Designing a minibinder for a thermostable hemolysin

The target is a thermostable hemolysin from Sphingomonadaceae, possibly a single domain of it. Its site is a patch of helices and loops, mixing hydrophobic side chains with arginines.

Target sequence: MKTDVREFVSHRFDEAHSATPYLDYPHWNTVSNGRAQPAAALGYREAAAGPLFLEAYLSRPIEGVVSEAFGRDVARSSIVEIGCLASLPSAALVKLWSQTATALASSHQIVVATLTRPLRSMFARLALPVVELADAKRELVHDPDAWGSYYDMDPVVCAGDIAAGIAALARFTDRAVRS

Starting minibinder, 69 residues: MTDEEIEKLSKKDRDELIEFLKKNPGDIKEIYDYAKKKIEERGGSEEEFEKLFDFYVVVLMADTGLDKQ

Modelled complex:
């Protein structure tokens, strides 16, 4: 692959929001088109490895917020943050979500992410179960000007059960892998 | 999905799927089953179904504003 995933994500965020987000996730997943160029990508980090970016929006550690929202004890080690989601208009987006959820399910239970209103609408249209945890307020991040118009998109910190997401995507899993 | 790839799809299939979406907002399973049924009824391939469903995802991204994010 000749195109850097970080370059793809940077370009999408600049184009969409005039934003220059930090691309400091230790792990990246991508889905490429038929020309081996990125068509969708995301970064993720494990909550057990350190603070999450989205914890800046919360008054408590993520495991407490998630445990309360799901009504059960959720260990911090079972939580993964997804961020820097970027996609061209294509089904590669759905394939990316299916592949990521499948890869994480063996070791984690809960995904957390800050989702804009278009993303939350898309999740609703695809019947992907998410729970809203907190507003992602612009004033709570270190360098809000780096995010351009991002906060005009009403981002919300959300959580989803990985197993439930896989069940909801079950009829797309084989198709996403084959394409 | 590129504009060129979209143009290769049957205009009839695209229009029928868009009309079905307008009448049945919400349940992704119903839309998936409808598209599969329409392609199967005319002897279409699984590849044709996959391309039509890819088009549907692009339409959803445009409808939600995600295509501009």
């Amino acid at each position: 692959m000749k195109t850097d995933v970080r370059e793809f994500v940077s370009h999408r965020f600049d184009e969409a929001h005039s934003a220059t987000p930090y691309l400091d996730y230790p792990h990246w997943n991508t889905v490429s088109n038929g020309r081996a160029q990125p068509a969708a990508a995301l970064g993720y980090r494990e909550a057990a490895a350190g603070p999450l970016f989205l914890e800046a929006y919360l008054s408590r550690p993520i495991e407490g917020v998630v445990s309360e929202a799901f009504g059960r004890d959720v260990a911090r080690s079972s939580i993964v943050e997804i961020g820097c989601l970027a996609s061209l208009p294509s089904a590669a987006l759905v394939k990316l979500w299916s592949q990521t959820a499948t890869a994480l399910a063996s070791s984690h239970q809960i995904v957390v992410a800050t989702l804009t209103r278009p993303l939350r609408s898309m999740f609703a249209r695809l019947a992907l179960p998410v729970v809203e945890l907190a507003d992602a307020k612009r004033e709570l991040v270190h360098d809000p000007d780096a995010w351009g118009s991002y906060y005009d998109m009403d981002p919300v910190v959300c959580a989803g059960d990985i197993a439930a997401g896989i069940a909801a995507l079950a009829r797309f899993t084989d198709r996403a892998v084959r394409s | 999905m590129t504009d060129e790839e979209i143009e290769k799809l049957s205009k009839k299939d695209r229009d029928e799927l868009i009309e079905f979406l307008k009448k049945n907002p919400g349940d992704i399973k119903e839309i998936y089953d409808y598209a599969k049924k329409k392609i199967e009824e005319r002897g279409g391939s699984e590849e044709e179904f996959e391309k039509l469903f890819d088009f549907y995802v692009v339409v959803l991204m445009a409808d939600t504003g995600l295509d501009k994010q």

Structures and outcomes alike are computed, with the effect of each sequence change inferred from a prediction of the complex rather than measured. Every edit is to the binder, and each mutant is built on and compared with the baseline, the best design so far.

Problem. With E40F and D54E, is the binder predicted to become less sticky toward the target?

Solution. No, much stickier, and this mutant becomes the baseline. In binder helix 3, E40 has no steady contact, whereas F40 rests against target R175, plausibly because an aromatic ring suits arginine's long, flat-ended side chain. In helix 4, the longer E54 touches target A91 as D54 did. Binder I28 and K29 also lose contacts, and neither edit can be credited alone.

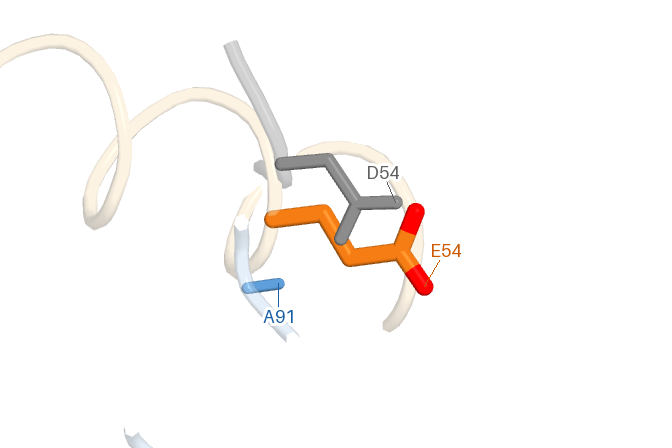
D54E beside target A91, with the old side chain gray, the new one orange and target residues blue. Only one of the repeated predictions is pictured each time, with dashes for its possible hydrogen bonds; only those that persist from model to model count as bonds in the text.

Problem. Had the baseline carried K36W and F53L, would the modelled binder hold on more firmly?

Solution. Yes, more firmly, and both edits are kept. In helix 3, W36 trades lysine's hydrogen bond to the backbone of target R171 for packing against target R178. In helix 4, the smaller L53 keeps target F172 and exchanges V94 for A91. Binder E46 gains a salt bridge with target R175, and binder E54 a hydrogen bond to target S90, so the benefit may be partly indirect.

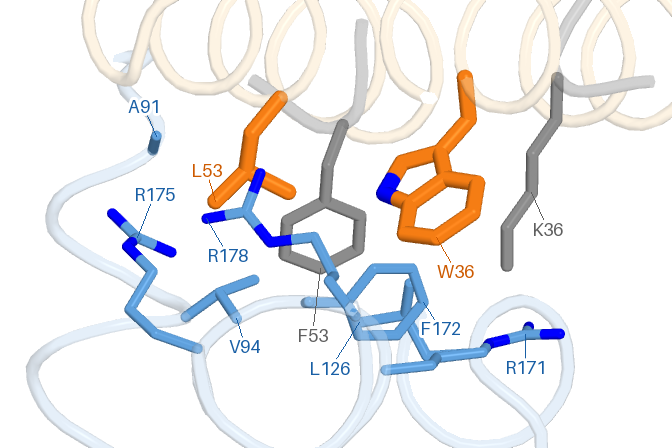
F53L and K36W with target A91, V94, R171, F172, R175 and R178.

Problem. Do I39F, E46S and T64S together favour predicted binding or disfavour it?

Solution. They strongly disfavour it, so the baseline stays. The mutant cannot be placed on the target with confidence, leaving only the old contacts as clues. Binder I39 has no steady partner, but serine cannot replace E46's salt bridges to target R175 and R178. In helix 4, T64 lies against target S121 and M122, and serine lacks its methyl group.

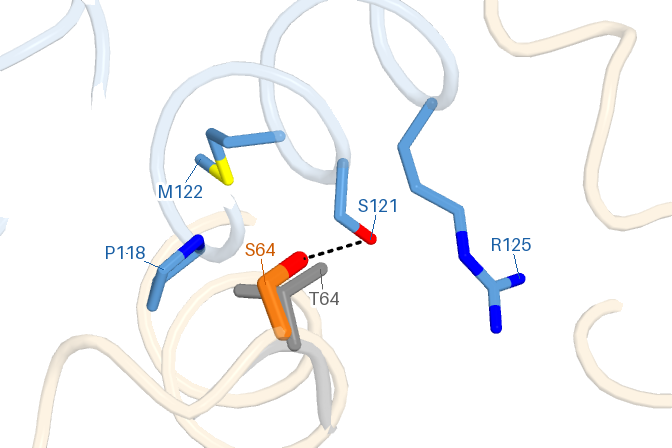
T64S with target P118, S121, M122 and R125.

Problem. Up, down or flat: computed binding after D15E and T64S?

Solution. Down, and the mutant is dropped. Binder position 15, in helix 2, makes no steady contact either way. S64 still touches target S121 and M122, and adds hydrogen bonds to S121 and the M122 backbone. Threonine's methyl may matter more than these bonds, though D15E could also contribute.

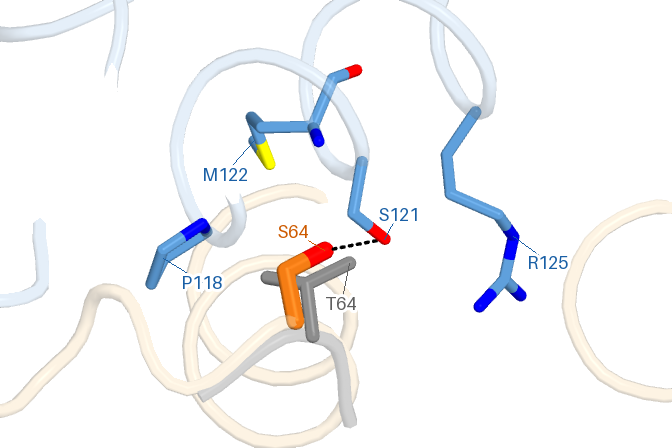
T64S near target S121 and M122.

Problem. Does the mutant with D63Y and T64S look less sticky in the prediction?

Solution. Yes, far less, and it is set aside with no reliable bound position. Binder D63, in helix 4, forms a salt bridge with target R125 that neutral tyrosine cannot make. Losing it may compound any cost of shrinking T64 next door.

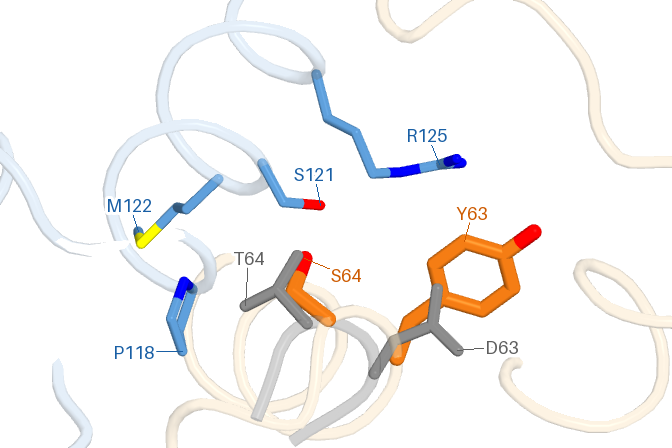
T64S and D63Y with target S121, M122 and R125.

Problem. Would F40M, L53V and E54K give a firmer predicted hold?

Solution. No, a far weaker one, and the baseline stands. How this mutant sits is uncertain. M40 gives up the ring now touching target S179, and V53 shortens the side chain against target A91 and F172. K54 replaces an acid that hydrogen-bonds to target S90 and the A91 backbone, bringing positive charge to an arginine-rich site. Any of these could be responsible.

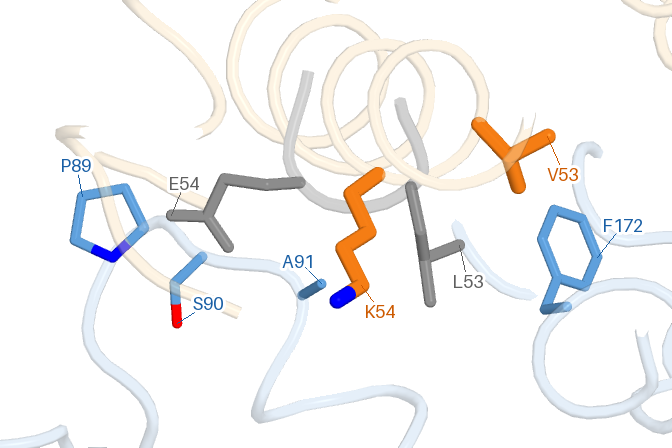
E54K and L53V with target P89, S90, A91 and F172.

Problem. Is the pairing of W36Y and T64A expected to favour binding or disfavour it?

Solution. It disfavours it heavily and is discarded, with no trustworthy model of the complex. Tyrosine offers target R178 a smaller ring than tryptophan does. Alanine strips binder position 64 of both methyl and hydroxyl, again suggesting that threonine fits well beside target S121 and M122.

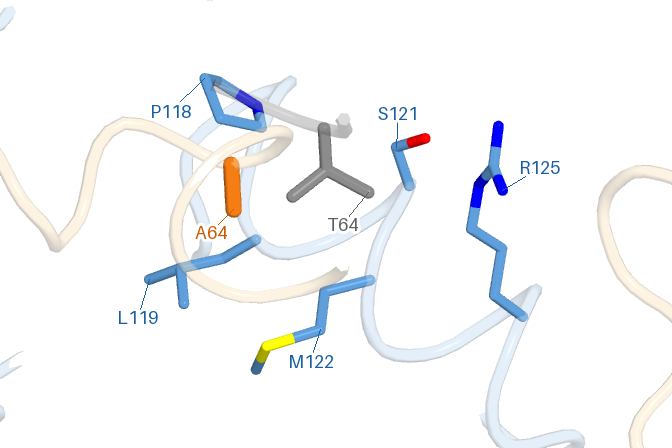
T64A with target P118, L119, S121, M122 and R125.

Problem. After R14F, I28Q and F49L, is modelled binding up, down or flat?

Solution. Far down, so nothing carries forward. Binder R14, in helix 2, only grazes target P89, and binder I28, in helix 3, only grazes target R125. Binder F49, in helix 4, leans on target R178. These contacts explain little, and the mutant's placement is unreliable. A polar residue at 28 might unsettle the binder's own packing.

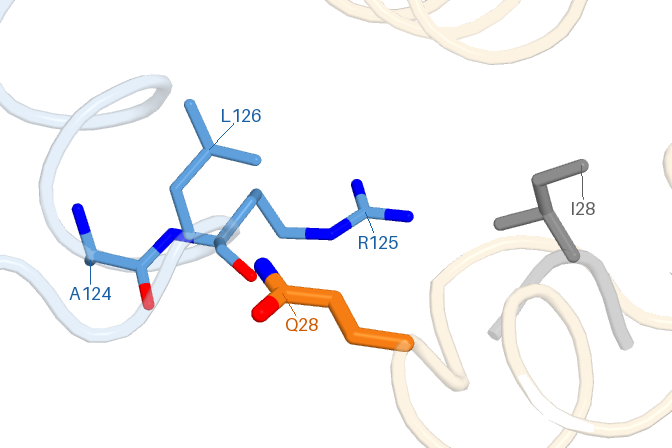
I28Q, laid onto the earlier design's pose, with target A124, R125 and L126.

Problem. With T64S and Q69R, does the computed stickiness fall?

Solution. Yes, sharply, and the baseline is unchanged. At the binder's tail, Q69 touches target H17 and hydrogen-bonds to target T116. R69 leaves both for a salt bridge with target E15, while S64 again hydrogen-bonds to target S121. The new charge pair apparently cannot offset the displaced tail and the smaller side chain at 64.

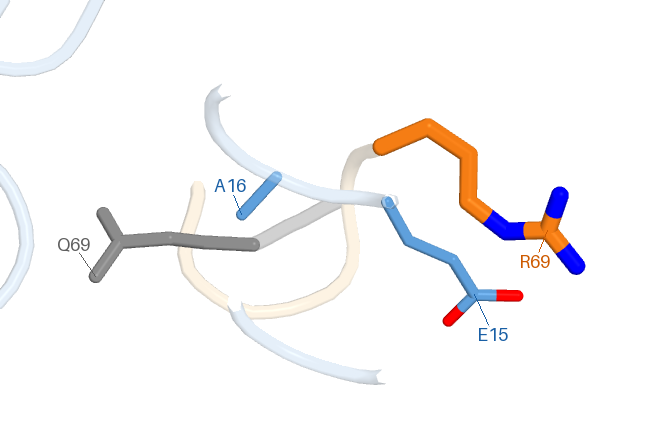
Q69R with target E15 and A16, the old binder laid onto the new pose.

Problem. Given R14K, W36E and F49D, would the binder be expected to grip more firmly?

Solution. Yes, more firmly, making this the new baseline. K14 hydrogen-bonds to the backbone of target P89, which arginine only brushed. W36 and F49 give up their packing on target R178: E36 has no steady partner, while D49 forms a salt bridge with target R175, replacing that of binder E46. Binder I18 and I39 now reach target P89 and F172, respectively. Added negative charge plausibly suits the site, though the edits share the credit.

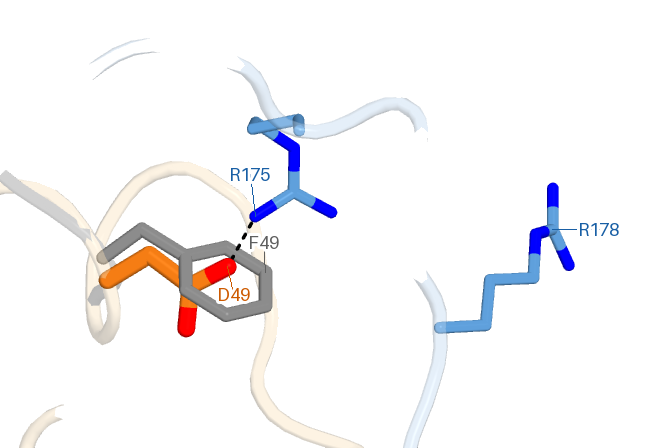
F49D with target R175 and R178.

Problem. In the model, do D49E and M61F favour binding or disfavour it?

Solution. They greatly disfavour it and are not kept. E49 reaches both target R175 and R178 with salt bridges. In helix 4, F61 retains methionine's contacts with target P89, L93 and M122 and adds L88. However, binder Y56 loses target L126, and binder V57 loses target V94. A rigid ring may fit worse than flexible methionine and shift the helix, although E49 cannot be cleared of blame.

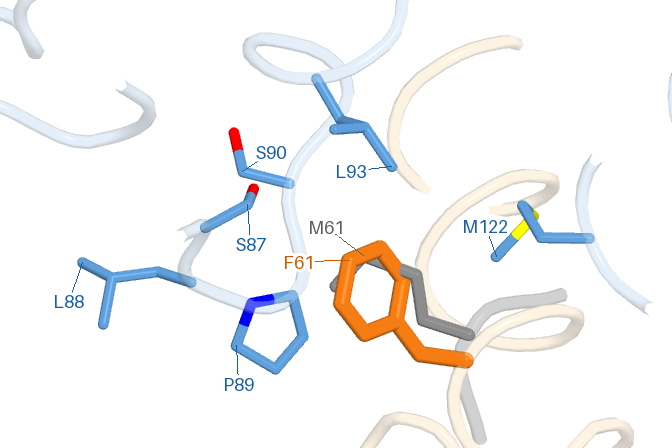
M61F with target L88, P89, L93 and M122.

Problem. Up, down or flat: predicted binding with I18F, E46D and L60A?

Solution. About flat, so the baseline remains. In helix 2, F18 touches target P89 as isoleucine did. D46 turns packing on target R175 into a salt bridge. In helix 4, A60 keeps target M122 but lets go of R125 and L126. Either these positions are tolerant or the gains and losses cancel.

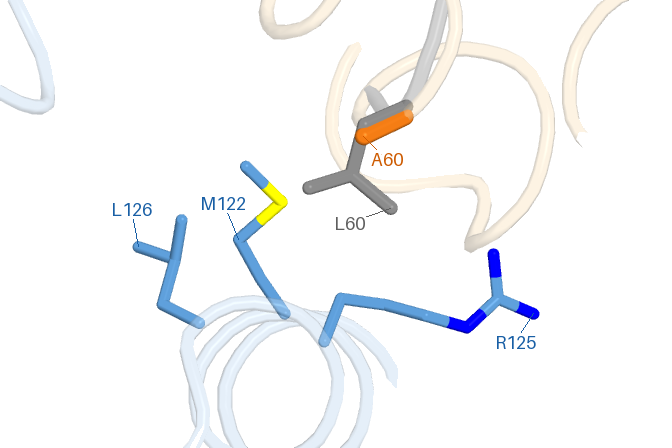
L60A with target M122, R125 and L126.

Problem. Do I18V, D49Q and L53M leave the modelled binder less sticky?

Solution. Yes, much less, and the mutant is rejected. V18 still meets target P89, and M53 keeps target F172 while moving from A91 to V94. Neutral Q49 makes only faint contact with target R175. The missing salt bridge is a plausible cause, but binder K14 also loses its hydrogen bond to target P89.

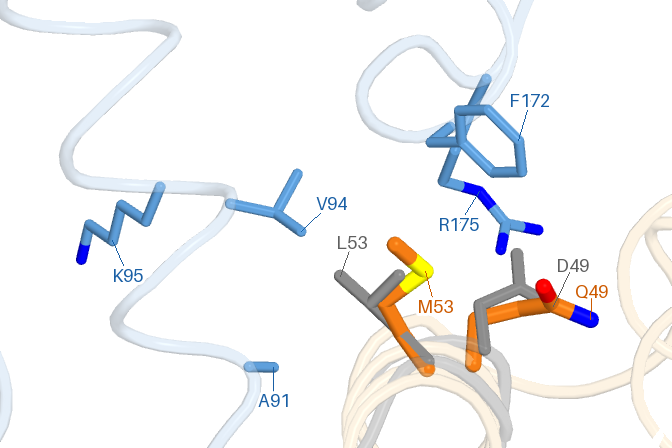
L53M and D49Q with target A91, V94, F172 and R175.

Problem. Had the baseline included V57A and Q69D, would its predicted hold be firmer?

Solution. No, far looser, and neither edit is retained. In helix 4, A57 keeps target S90 and A91 but no longer reaches V94. D69 abandons glutamine's contacts with target R12, H17, T116 and P118 and lands near target E15, a like charge. Thinner packing and repulsion could both contribute.

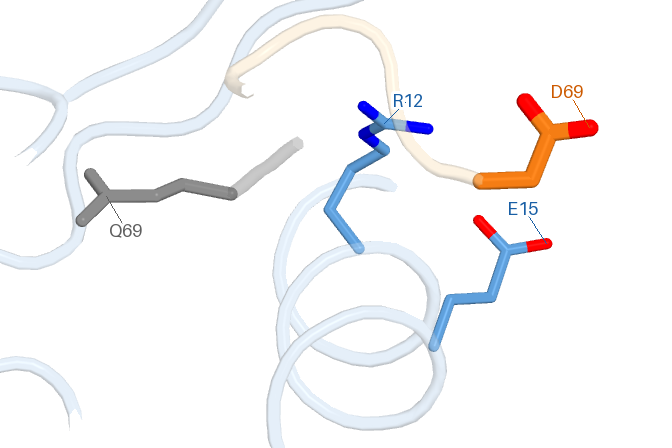
Q69D with target R12 and E15, the old binder laid onto the new pose.

Problem. Is computed binding favoured or disfavoured by E46Y, V57F and M61I?

Solution. Strongly disfavoured, and the baseline holds. Y46 lies against target R175 as glutamate did, but without the charge. F57 extends to target L126 and F172, while branched I61 loses target L93 and M122. Extra bulk at 57 seems not to repay the lost reach at 61, and may itself crowd the interface.

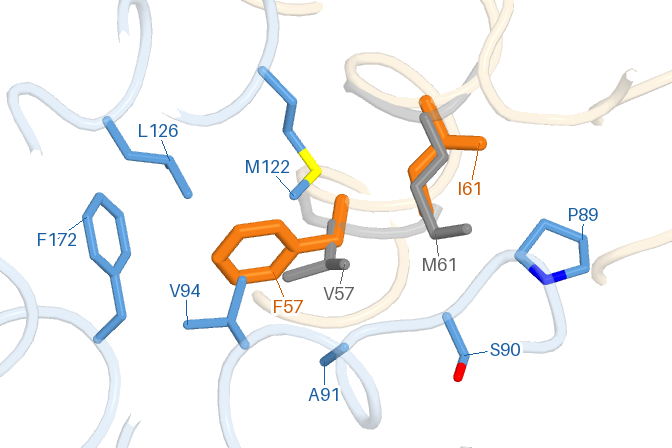
V57F and M61I with target P89, A91, V94, M122, L126 and F172.

The best design overall is the baseline established by R14K, W36E and F49D. It differs from the start by R14K, K36E, E40F, F49D, F53L and D54E, and is predicted to bind far better, with a confidently modelled interface.

Final sequence: MTDEEIEKLSKKDKDELIEFLKKNPGDIKEIYDYAEKKIFERGGSEEEDEKLLEFYVVVLMADTGLDKQ

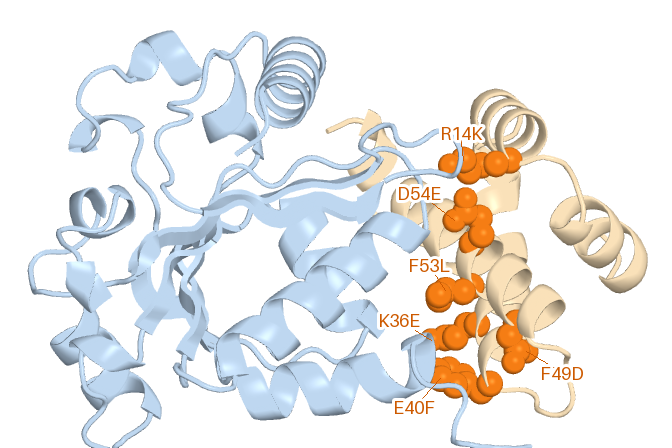
The final complex, target pale blue and binder pale orange, with side chains that differ from the start as orange spheres.

Because the edits come in groups, the lessons for single positions are inferences. The predictions favour a binder whose helix 4 lays moderately sized hydrophobic side chains on the target: L53 on A91 and F172, V57 on V94, and flexible M61 on P89, L93 and M122. Binder T64 appears best kept against target S121 and M122, while L60 may be more forgiving.

Around that core, they favour acids at binder 49 and 63 facing target R175 and R125, and binder E54 beside target A91. Binder F40 covers target R171 and F172, binder K14 meets the target P89 backbone, and neutral binder Q69 reaches target T116. They discourage shrinking binder 64, resizing 57, replacing M61 with a ring or a branched side chain, removing those acids, and putting either charge at 69. Extra hydrogen bonds or salt bridges do not by themselves signal better predicted binding.